Redesigning an antibody Fv against isopropylmalate isomerase, one trial at a time

The target is the large subunit of isopropylmalate isomerase from Lentisphaera, in a sequence that may be only one domain of it.

Target sequence: MTINFNGKAMSFDSALSIAELLAYVEVDSQRMGIALCLNLEVLPKETWDNTLLSDQDRIDLVVAAPGG

Starting antibody Fv, with each chain numbered sequentially: VH: QVQLQQSGPEVVKPGASVKMSCKASGYTFTKYPMHWVRQKPGQGLDWIGYILALIDDADYDEKFKGKATLTSDTSTSTAYMELSSLRSEDTAVYYCARQGGLFDFGYGFDYWGQGTLVTVSS VL: DIVMTQSPDSLAVSLGERVTMNCKSSQSILRSFKKKNWLAWYQQKPGQSPKLLIYWESTRASGVPDRFSGSGSGTDFTLTISSVQAEDVAVYYCQQVKGPLTFGGGTKLEIK

Predicted complex (target, then binder):
């Protein structure tokens, strides 16, 4: 599976959730100052644990410093 | 090219409020957090806070809570800071600064506005 | 809060000399993501806004001349200018971006 993460291609052996992607890039999903778009639509934090990524998904992540 | 154009200088009396603007151009406003920084005359840089316009999320350094209010208007790509209950020690240049690094976190501030001078005089 | 301490407060050097200035954090600013110290350096020339020079301790920002370099060990960080030019007259600030953002007090560089 290959996704576009902040304009960079990333590949994974299997499907993963939004929350698992954030853990992989070491972003605390519970912090303030974090927002995420899935395919150009803002995805609410409460859905991140249960939203699975698909091949060619576009993820735009914004993280304000300070980081938690 | 990225530009941050700040509103003009303000001269105000103690107790007043001032609202300044930072108009962004040359990039997608909602993809980059906007920060605000104070520089008192002849002194260093103090971080005030950020606004994440995409979700209208703002946070502040502790000493600016209740002093500064950060807002934005995504339709005009403009960030705002209001400073309330101004005192003479609030005389400073106030900068907006974009947090860089679309692909990477922890980048720092890659573009700065020209600054807004606020003078509080009795 | 993480306190950033810069030294010296000021220095004056001749054109072409190598300059080193220091920044110390009161605690670790290392992030395990990418295993980088989340430290930036800024240049502020007289009457101008700050300009980003270095991020992640040692990564040069776009358009910054090769004579500028950053390094560090533990909580001690260094900005080096290998051959000072007249246009390098400025105050230099370090910044940590790991916690609530803080800047160092600045180091003023002058040409003697």
């Amino acid at each position: 599976m290959t996704i576009n993460f902040n304009g960079k291609a990333m590949s994974f052996d299997s499907a993963l959730s939004i929350a698992e992607l954030l853990a992989y890039v070491e972003v605390d999903s519970q912090r303030m100052g974090i927002a995420l778009c899935l395919n150009l639509e803002v995805l609410p934090k409460e859905t991140w644990d249960n939203t699975l990524l698909s091949d060619q998904d576009r993820i735009d992540l914004v993280v304000a410093a300070p980081g938690g | 090219q990225v530009q941050l154009q700040q509103s003009g200088p303000e001269v105000v009396k103690p107790g007043a409020s001032v609202k300044m603007s930072c108009k962004a151009s040359g990039y997608t406003f909602t993809k980059y957090p906007m920060h605000w920084v104070r520089q008192k005359p002849g002194q260093g840089l103090d971080w005030i806070g950020y606004i994440l316009a995409l979700i209208d999320d703002a946070d502040y350094d502790e000493k600016f809570k209740g002093k500064a209010t950060l807002t934005s208007d995504t339709s005009t790509s403009t960030a705002y800071m209001e400073l309330s209950s101004l005192r003479s020690e609030d005389t400073a240049v106030y900068y907006c600064a974009r947090q860089g690094g679309l692909f990477d976190f922890g980048y720092g501030f890659d573009y700065w506005g020209q600054g807004t001078l606020v003078t509080v005089s009795s | 809060d993480i306190v950033m301490t810069q030294s010296p407060d000021s220095l004056a050097v001749s054109l072409g000399e190598r300059v080193t200035m220091n920044c110390k954090s009161s605690q670790s600013i290392l992030r395990s993501f990418k295993k980088k110290n989340w430290l930036a350096w800024y240049q502020q020339k007289p009457g101008q806004s700050p300009k980003l020079l270095i991020y992640w301790e040692s990564t040069r920002a776009s358009g910054v001349p090769d004579r500028f370099s950053g390094s560090g060990s533990g909580t001690d960080f260094t900005l080096t200018i290998s051959s000072v030019q007249a246009e390098d007259v400025a105050v230099y600030y370090c910044q940590q971006v790991k916690g609530p953002l803080t800047f160092g007090g600045g180091t003023k560089l002058e040409i003697k």

Both the structures and the rankings below are computed predictions; nothing here has been measured in a laboratory.

L102 sits in CDR-H3 of VH. What does L102M do, set against the starting design, which is the first parent? It ranks higher, and methionine is carried forward. In the parent, the backbone of L102 hydrogen-bonds to the target's N6. In the new model, M102 packs its side chain on N6, and its backbone pairs with the backbone of the target's V63. Nearby, F103 now packs on the target's L61 and V63, while F105 trades V27 and L61 for A64. A likely reason is that methionine, unbranched and flexible, fits this largely nonpolar surface more easily than leucine.

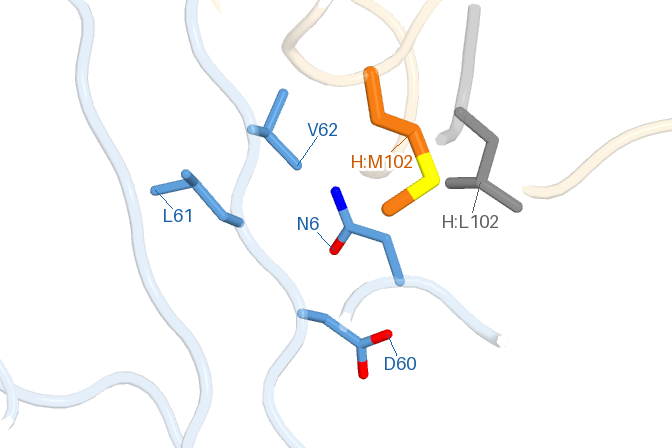
Close-up of VH L102M, with the old side chain in gray, the new one in orange and the target's N6, D60, L61 and V62 in blue. The close-ups each come from a single predicted structure, whose polar contacts are dashed; the text counts only contacts that most of the models share.

Y50 lies in CDR-H2 of VH. How does the design respond to Y50I, which swaps an aromatic residue with a hydroxyl for a purely aliphatic one? It ranks far lower, so the parent keeps its tyrosine. There, Y50 packs on the target's G33 and A64. With I50, the model finds no placement it can trust, so there are no new contacts to read. Isoleucine is greasy enough for A64 but has neither ring nor hydroxyl, and that is probably what is missed.

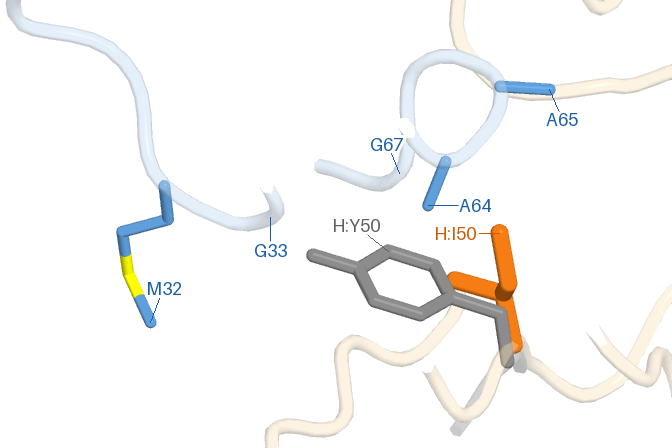
Close-up of VH Y50I, laid onto the earlier design's pose, with the target's M32, G33, A64, A65 and G67.

What if the same position receives a long, charged side chain instead, as in Y50R? This too is predicted to bind far worse, and the parent stands. Again the model offers no reliable pose, so the fate of the contacts with G33 and A64 can't be traced. Arginine has reach and polarity, but it brings a positive charge to a spot where tyrosine lies against small, uncharged residues. Taken with Y50I, the result suggests that neither grease alone nor polarity alone replaces a tyrosine here.

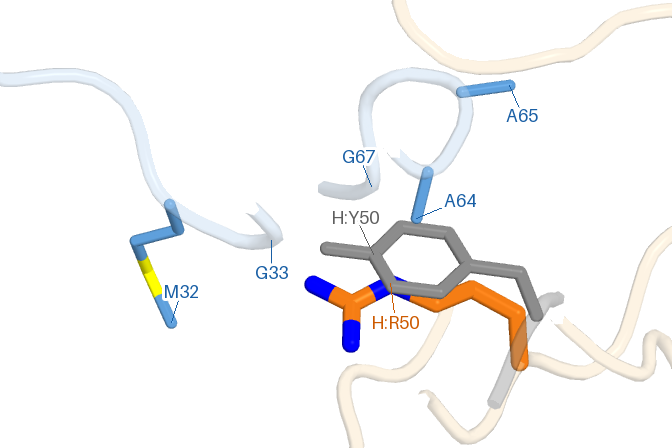
Close-up of VH Y50R with the target's M32, G33, A64, A65 and G67.

D57 is also in CDR-H2 of VH. What follows from D57V, which exchanges an acid for a nonpolar side chain of similar size? A large predicted loss, and aspartate stays. In the parent, the side chain of D57 hydrogen-bonds to the backbone of the target's G33. The model for V57 has no dependable pose. Since valine's side chain can't form hydrogen bonds, losing that link is the simplest explanation.

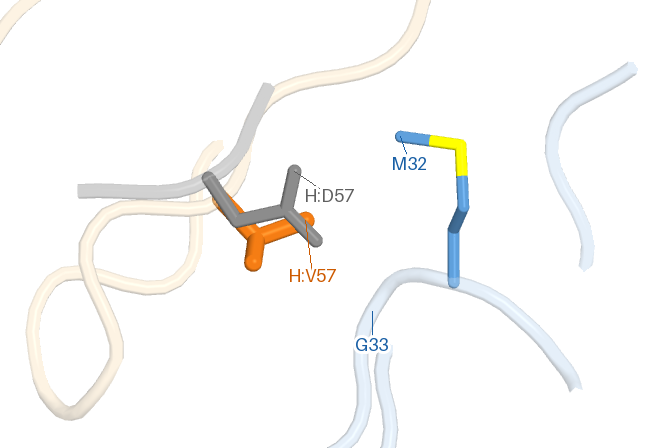
Close-up of VH D57V, laid onto the earlier design's pose, with the target's M32 and G33.

Now three mutations arrive together: L52S in CDR-H2 of VH, with K98L and L101I in CDR-L3 of VL. Where does the combination rank? Far below the parent, and none of the three is kept. In the parent, L52 packs on the target's G33, I34, A35 and V62, L101 packs on A65, and K98 makes only slight contact with P66. The variant has no trustworthy placement. Serine is small and polar where leucine covers a nonpolar patch, which makes L52S a reasonable suspect, but the trial doesn't separate it from its companions.

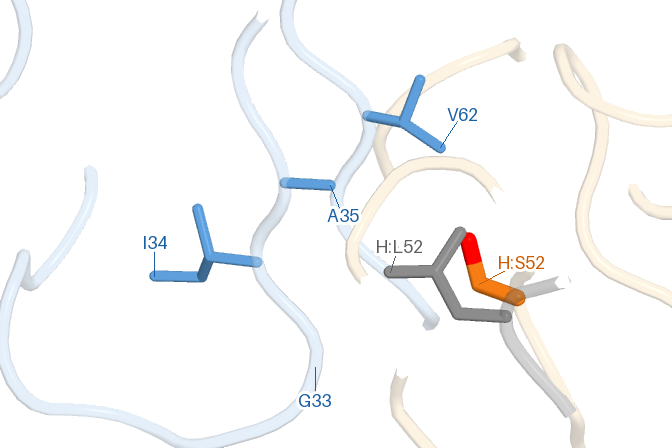
Close-up of VH L52S, laid onto the earlier design's pose, with the target's G33, I34, A35 and V62.

Another trio: P33W in CDR-H1 and M102S in CDR-H3 of VH, plus V97I in CDR-L3 of VL. Does the modelled interface improve or deteriorate? It deteriorates badly, and the parent is unchanged. There, P33 packs on the target's V62 and A64, M102 packs on N6 and pairs with the backbone of V63, and V97 grazes P66. No confident arrangement emerges for the variant. Tryptophan's bulk may be too much where compact proline sits, and serine gives up methionine's nonpolar surface, yet either, or the two together, could be responsible.

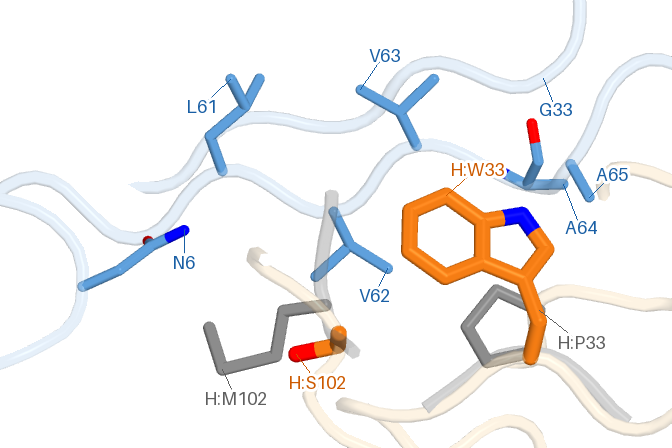
Close-up of VH P33W and M102S, laid onto the earlier design's pose, with the target's N6, G33, L61, V62, V63, A64 and A65.

What becomes of the design when VH takes D57W in CDR-H2 along with Q99Y and M102L in CDR-H3? The triple variant is predicted to bind far worse, and the parent holds. The parent's D57 side chain hydrogen-bonds to the backbone of the target's G33, and Q99's side chain does the same with the backbones of V63 and A65 while packing on A64. None of this can be followed into the variant, whose pose is unreliable. Tryptophan can't stand in for an acid, and D57V alone also fell far, so D57W is a fair suspect; the share of the other two is unknown.

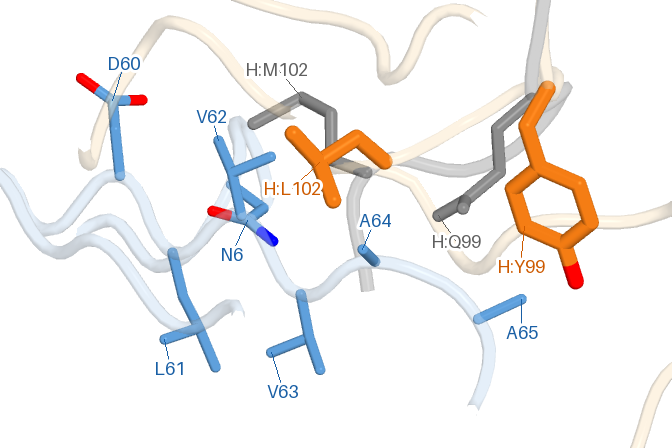
Close-up of VH Q99Y and M102L, laid onto the earlier design's pose, with the target's N6, D60, L61, V62, V63, A64 and A65.

F103, in CDR-H3 of VH, packs on the target's F5, L61 and V63 in the parent. Would the smaller, non-aromatic leucine of F103L serve as well? It ranks lower, a plain loss rather than a large one, and phenylalanine stays. L103 packs on N6 instead of the former trio, and M102 loses its backbone pairing with V63. F105 shifts too, gaining V27 and L61 but giving up A64 and A65. Leucine probably offers too little surface to cover F5, L61 and V63 as the phenyl ring does.

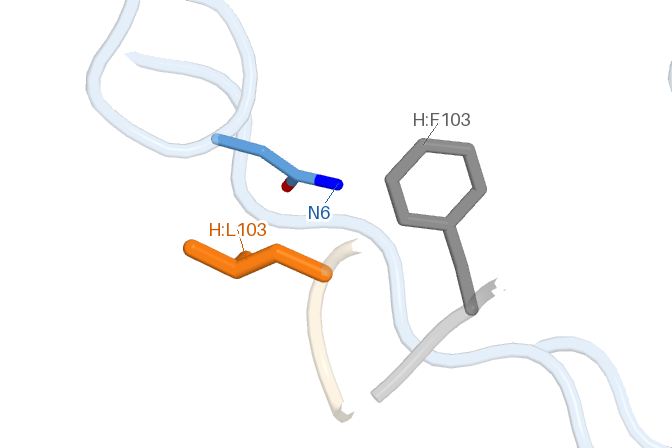
Close-up of VH F103L, with the old binder laid onto the new pose and the target's N6.

Turn to the light chain, where F33 sits in CDR-L1. What does F33Y, which adds only a hydroxyl, do to the ranking? Essentially nothing: the two designs come out level, and the parent keeps phenylalanine. Both side chains pack on the target's V25. No new hydrogen bond appears in the model, so the added hydroxyl seems neither to find a partner nor to get in the way.

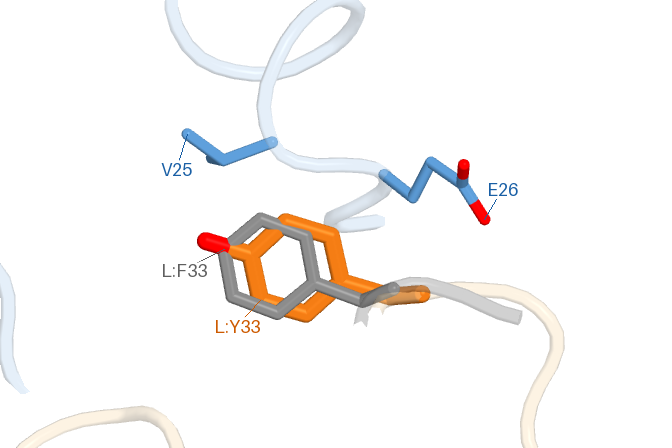
Close-up of VL F33Y with the target's V25 and E26.

K31 is in CDR-H1 of VH, close to the target's R58. What is the effect of K31M, which keeps a long side chain but removes its charge? The modelled interface improves, and M31 joins the parent. Lysine and R58 are both positive, an unfavorable pairing. M31 instead packs on the target's D60 and V62. Elsewhere, M102 gains packing on V62, and VL F33 gains packing on E26. Relief from the like charges, with nonpolar contact in its place, is a sensible reading.

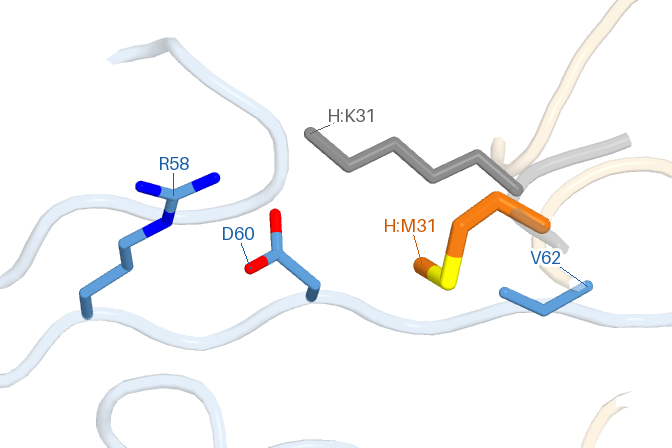
Close-up of VH K31M with the target's R58, D60 and V62.

How does the new parent take D57M in CDR-H2 of VH together with K98S and G99L in CDR-L3 of VL? Very poorly: the combination ranks far lower and is set aside. In the parent, D57 holds its side-chain hydrogen bond to the backbone of G33, whereas K98 and G99 each lie only at the edge of P66. The variant yields no pose worth interpreting. Methionine, like valine, can't replace the acid's hydrogen bond, which casts suspicion on D57M without clearing the two light-chain mutations.

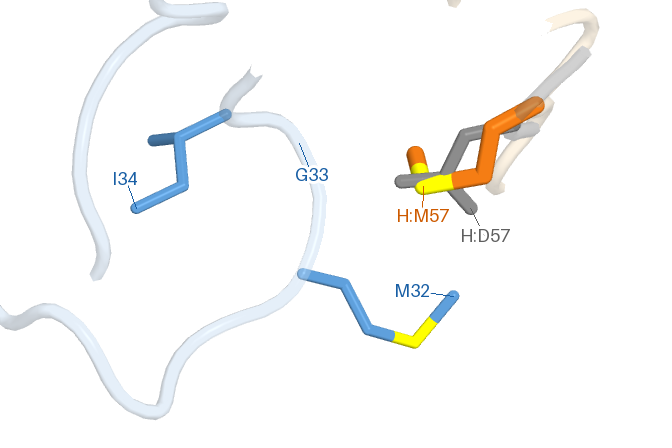
Close-up of VH D57M with the target's M32, G33 and I34.

V97, in CDR-L3 of VL, only skims the target's P66. Does V97S, a change from nonpolar to polar, matter there? The ranking hardly moves, and the parent keeps valine. S97 skims P66 just as V97 did. The one recorded gain is away from the mutation, where VH Y60 pairs its backbone with that of the target's G68. A side chain with so little contact probably has little influence.

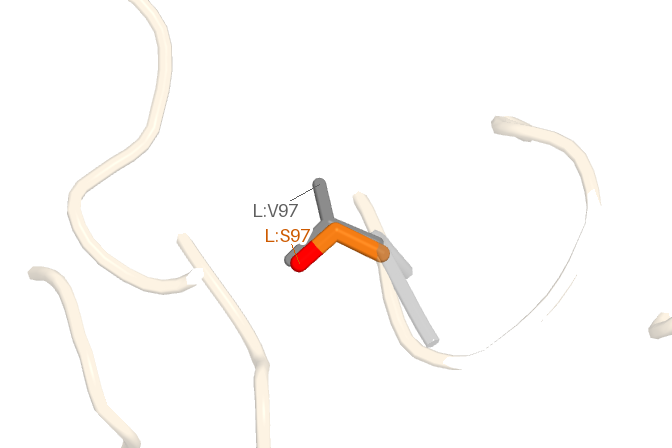
Close-up of VL V97S, where no target residue is close enough to be drawn.

The neighboring K98 also makes only slight contact with P66. What if it alone becomes serine, K98S? This variant is predicted to bind worse, and lysine is retained. S98 has no lasting contact with the target. The larger changes are in VH: M102 loses its packing on V62 and its backbone pairing with V63, while F105 gains L61. Why a light-chain mutation should accompany those shifts isn't clear from the contacts, so the loss is best left without a firm explanation.

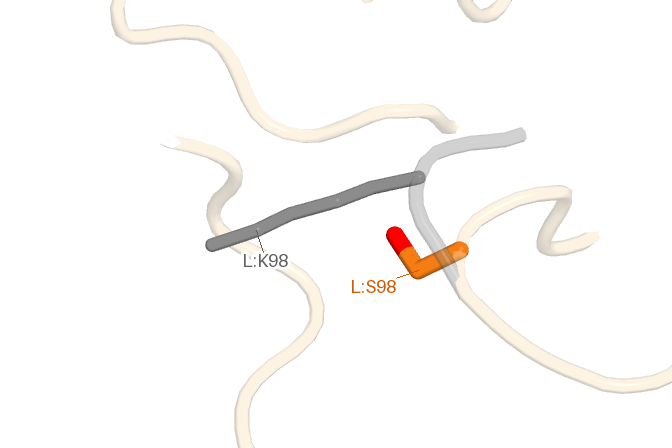
Close-up of VL K98S, where no target residue is close enough to be drawn.

Three VH mutations come next: A53P and D57E in CDR-H2, and F105Y in CDR-H3. What do they do as a set? They bring a predicted gain, and all three are carried forward. Position 53 has no steady contact with the target before or after. E57 preserves the side-chain hydrogen bond to the backbone of G33 and adds packing on M32. Y105 still packs on V63, extends to A64, A65 and P66, and hydrogen-bonds to the target's R31. Y60 also pairs with the backbone of G68, though M102 loses V62 and VL F33 loses V25. The hydroxyl of Y105, polar and near a charged arginine, may well help, but the gain belongs to the set.

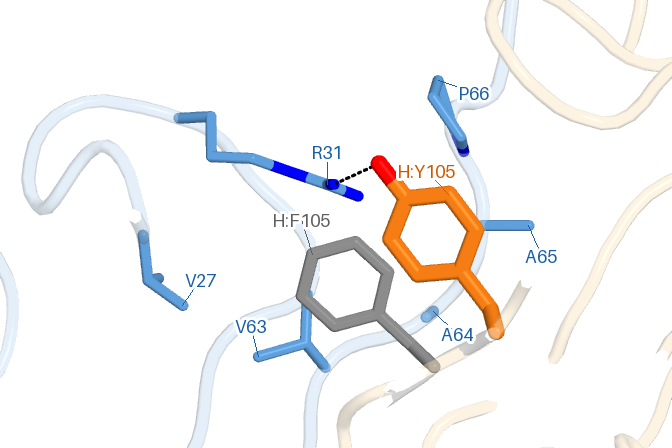
Close-up of VH F105Y with the target's V27, R31, V63, A64, A65 and P66.

What happens when the parent's VH receives L52R and L54Y in CDR-H2 with F103V in CDR-H3? The result ranks far lower, and the parent remains as it was. L52 packs on the target's G33, I34, A35 and V62, L54 on A35, C37 and V42, and F103 on F5, L61 and V63. The variant can't be placed with confidence. Arginine's charge is a poor match for L52's nonpolar surroundings, though all three mutations touch important contacts and the trial can't rank them.

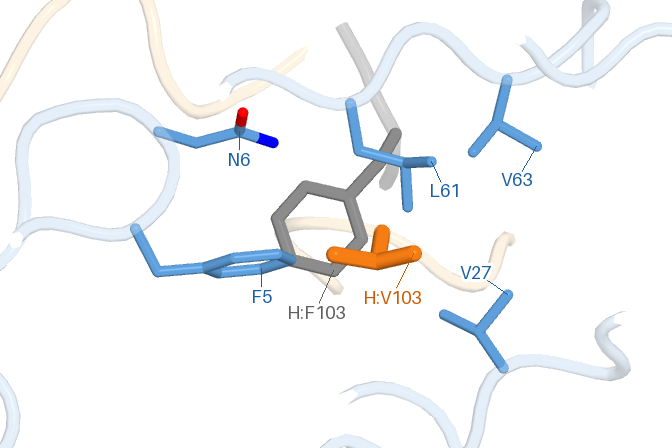
Close-up of VH F103V with the target's F5, N6, V27, L61 and V63.

Consider another CDR-H2 set in VH: L52N, L54I and D59R. Does the interface tolerate it? No, a large loss is predicted, and the original residues stay. In the parent, D59 packs on the target's M32, beside the leucine contacts already described. Once more there is no usable pose. Asparagine is polar where L52 meets nonpolar residues, a plausible source of trouble, but L54I and D59R may contribute.

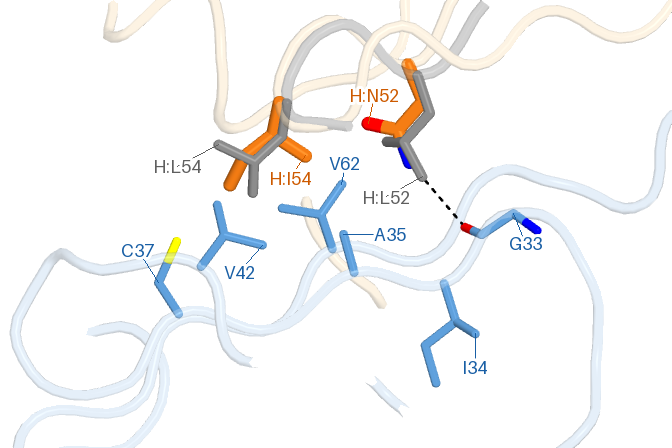
Close-up of VH L54I and L52N with the target's G33, I34, A35, C37, V42 and V62.

E57 now hydrogen-bonds through its side chain to the backbone of G33 and packs on M32. What does reversing its charge, E57R, lead to? A design that ranks far lower, so glutamate is kept. R57 has no hydrogen bond to G33 and only a marginal contact with M32. The backbone pairing of Y60 with G68 disappears as well. In VL, F33 regains V25 and the backbone of L101 pairs with that of P66, but these gains don't rescue the ranking. The inference is that this spot suits an acidic side chain, not a basic one.

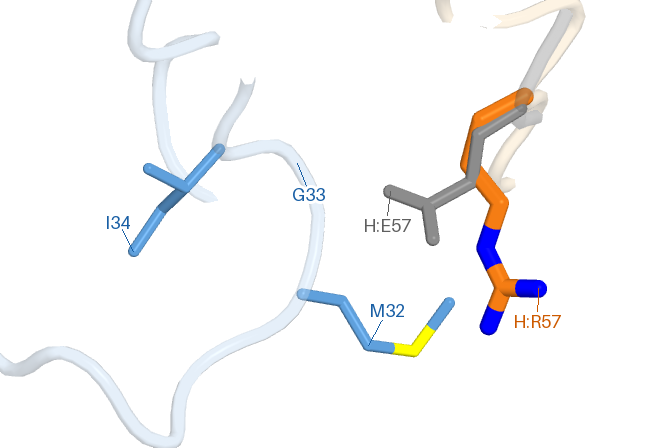
Close-up of VH E57R with the target's M32, G33 and I34.

The best design overall is therefore the one carrying L102M, K31M, A53P, D57E and F105Y, all in VH. It ranks far above the starting design, and its predicted interface is moderately confident.

Best design: VH: QVQLQQSGPEVVKPGASVKMSCKASGYTFTMYPMHWVRQKPGQGLDWIGYILPLIDEADYDEKFKGKATLTSDTSTSTAYMELSSLRSEDTAVYYCARQGGMFDYGYGFDYWGQGTLVTVSS VL: DIVMTQSPDSLAVSLGERVTMNCKSSQSILRSFKKKNWLAWYQQKPGQSPKLLIYWESTRASGVPDRFSGSGSGTDFTLTISSVQAEDVAVYYCQQVKGPLTFGGGTKLEIK

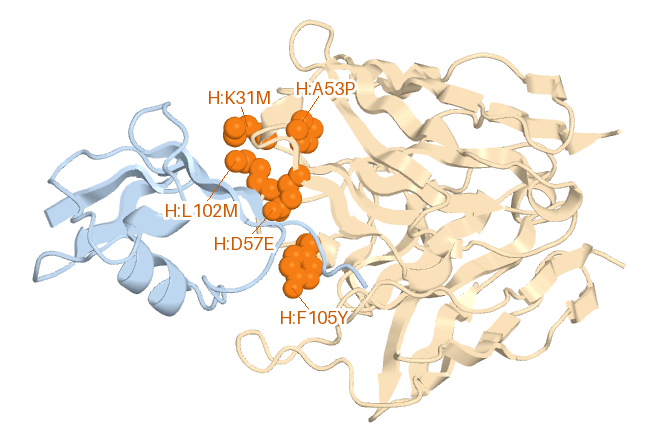
The whole final complex, with the target in pale blue, the binder in pale orange and the side chains that differ from the start as orange spheres.

What, then, do the predictions favor in a binder for this target? Most of the contact comes from VH, over a largely nonpolar surface running through G33 to A35 and L61 to A64, with backbone groups open to hydrogen bonds. Position 50 wants tyrosine: isoleucine and arginine each fail alone. Position 57 wants an acid that can reach the backbone of G33. Valine and arginine fail there alone, tryptophan and methionine fail in company, and glutamate succeeds, though only as part of a set. Position 103 favors phenylalanine over leucine.

At 102, methionine is preferred to leucine, and at 31, an uncharged methionine to a lysine facing R58. Tyrosine at 105 is promising for its link to R31, but its benefit was never isolated, nor was that of proline at 53. Leucines at 52 and 54, proline at 33, glutamine at 99 and aspartate at 59 are best left alone. Every set that altered them fell far, although no single mutation proves the point.

The light chain plays a smaller part. Phenylalanine or tyrosine serves equally at 33, and valine or serine at 97, while lysine at 98 is worth keeping for reasons the contacts don't reveal. Above all, avoid putting charge or small polar groups against the nonpolar patch, placing positive charge near R58, or giving up the acid that holds G33.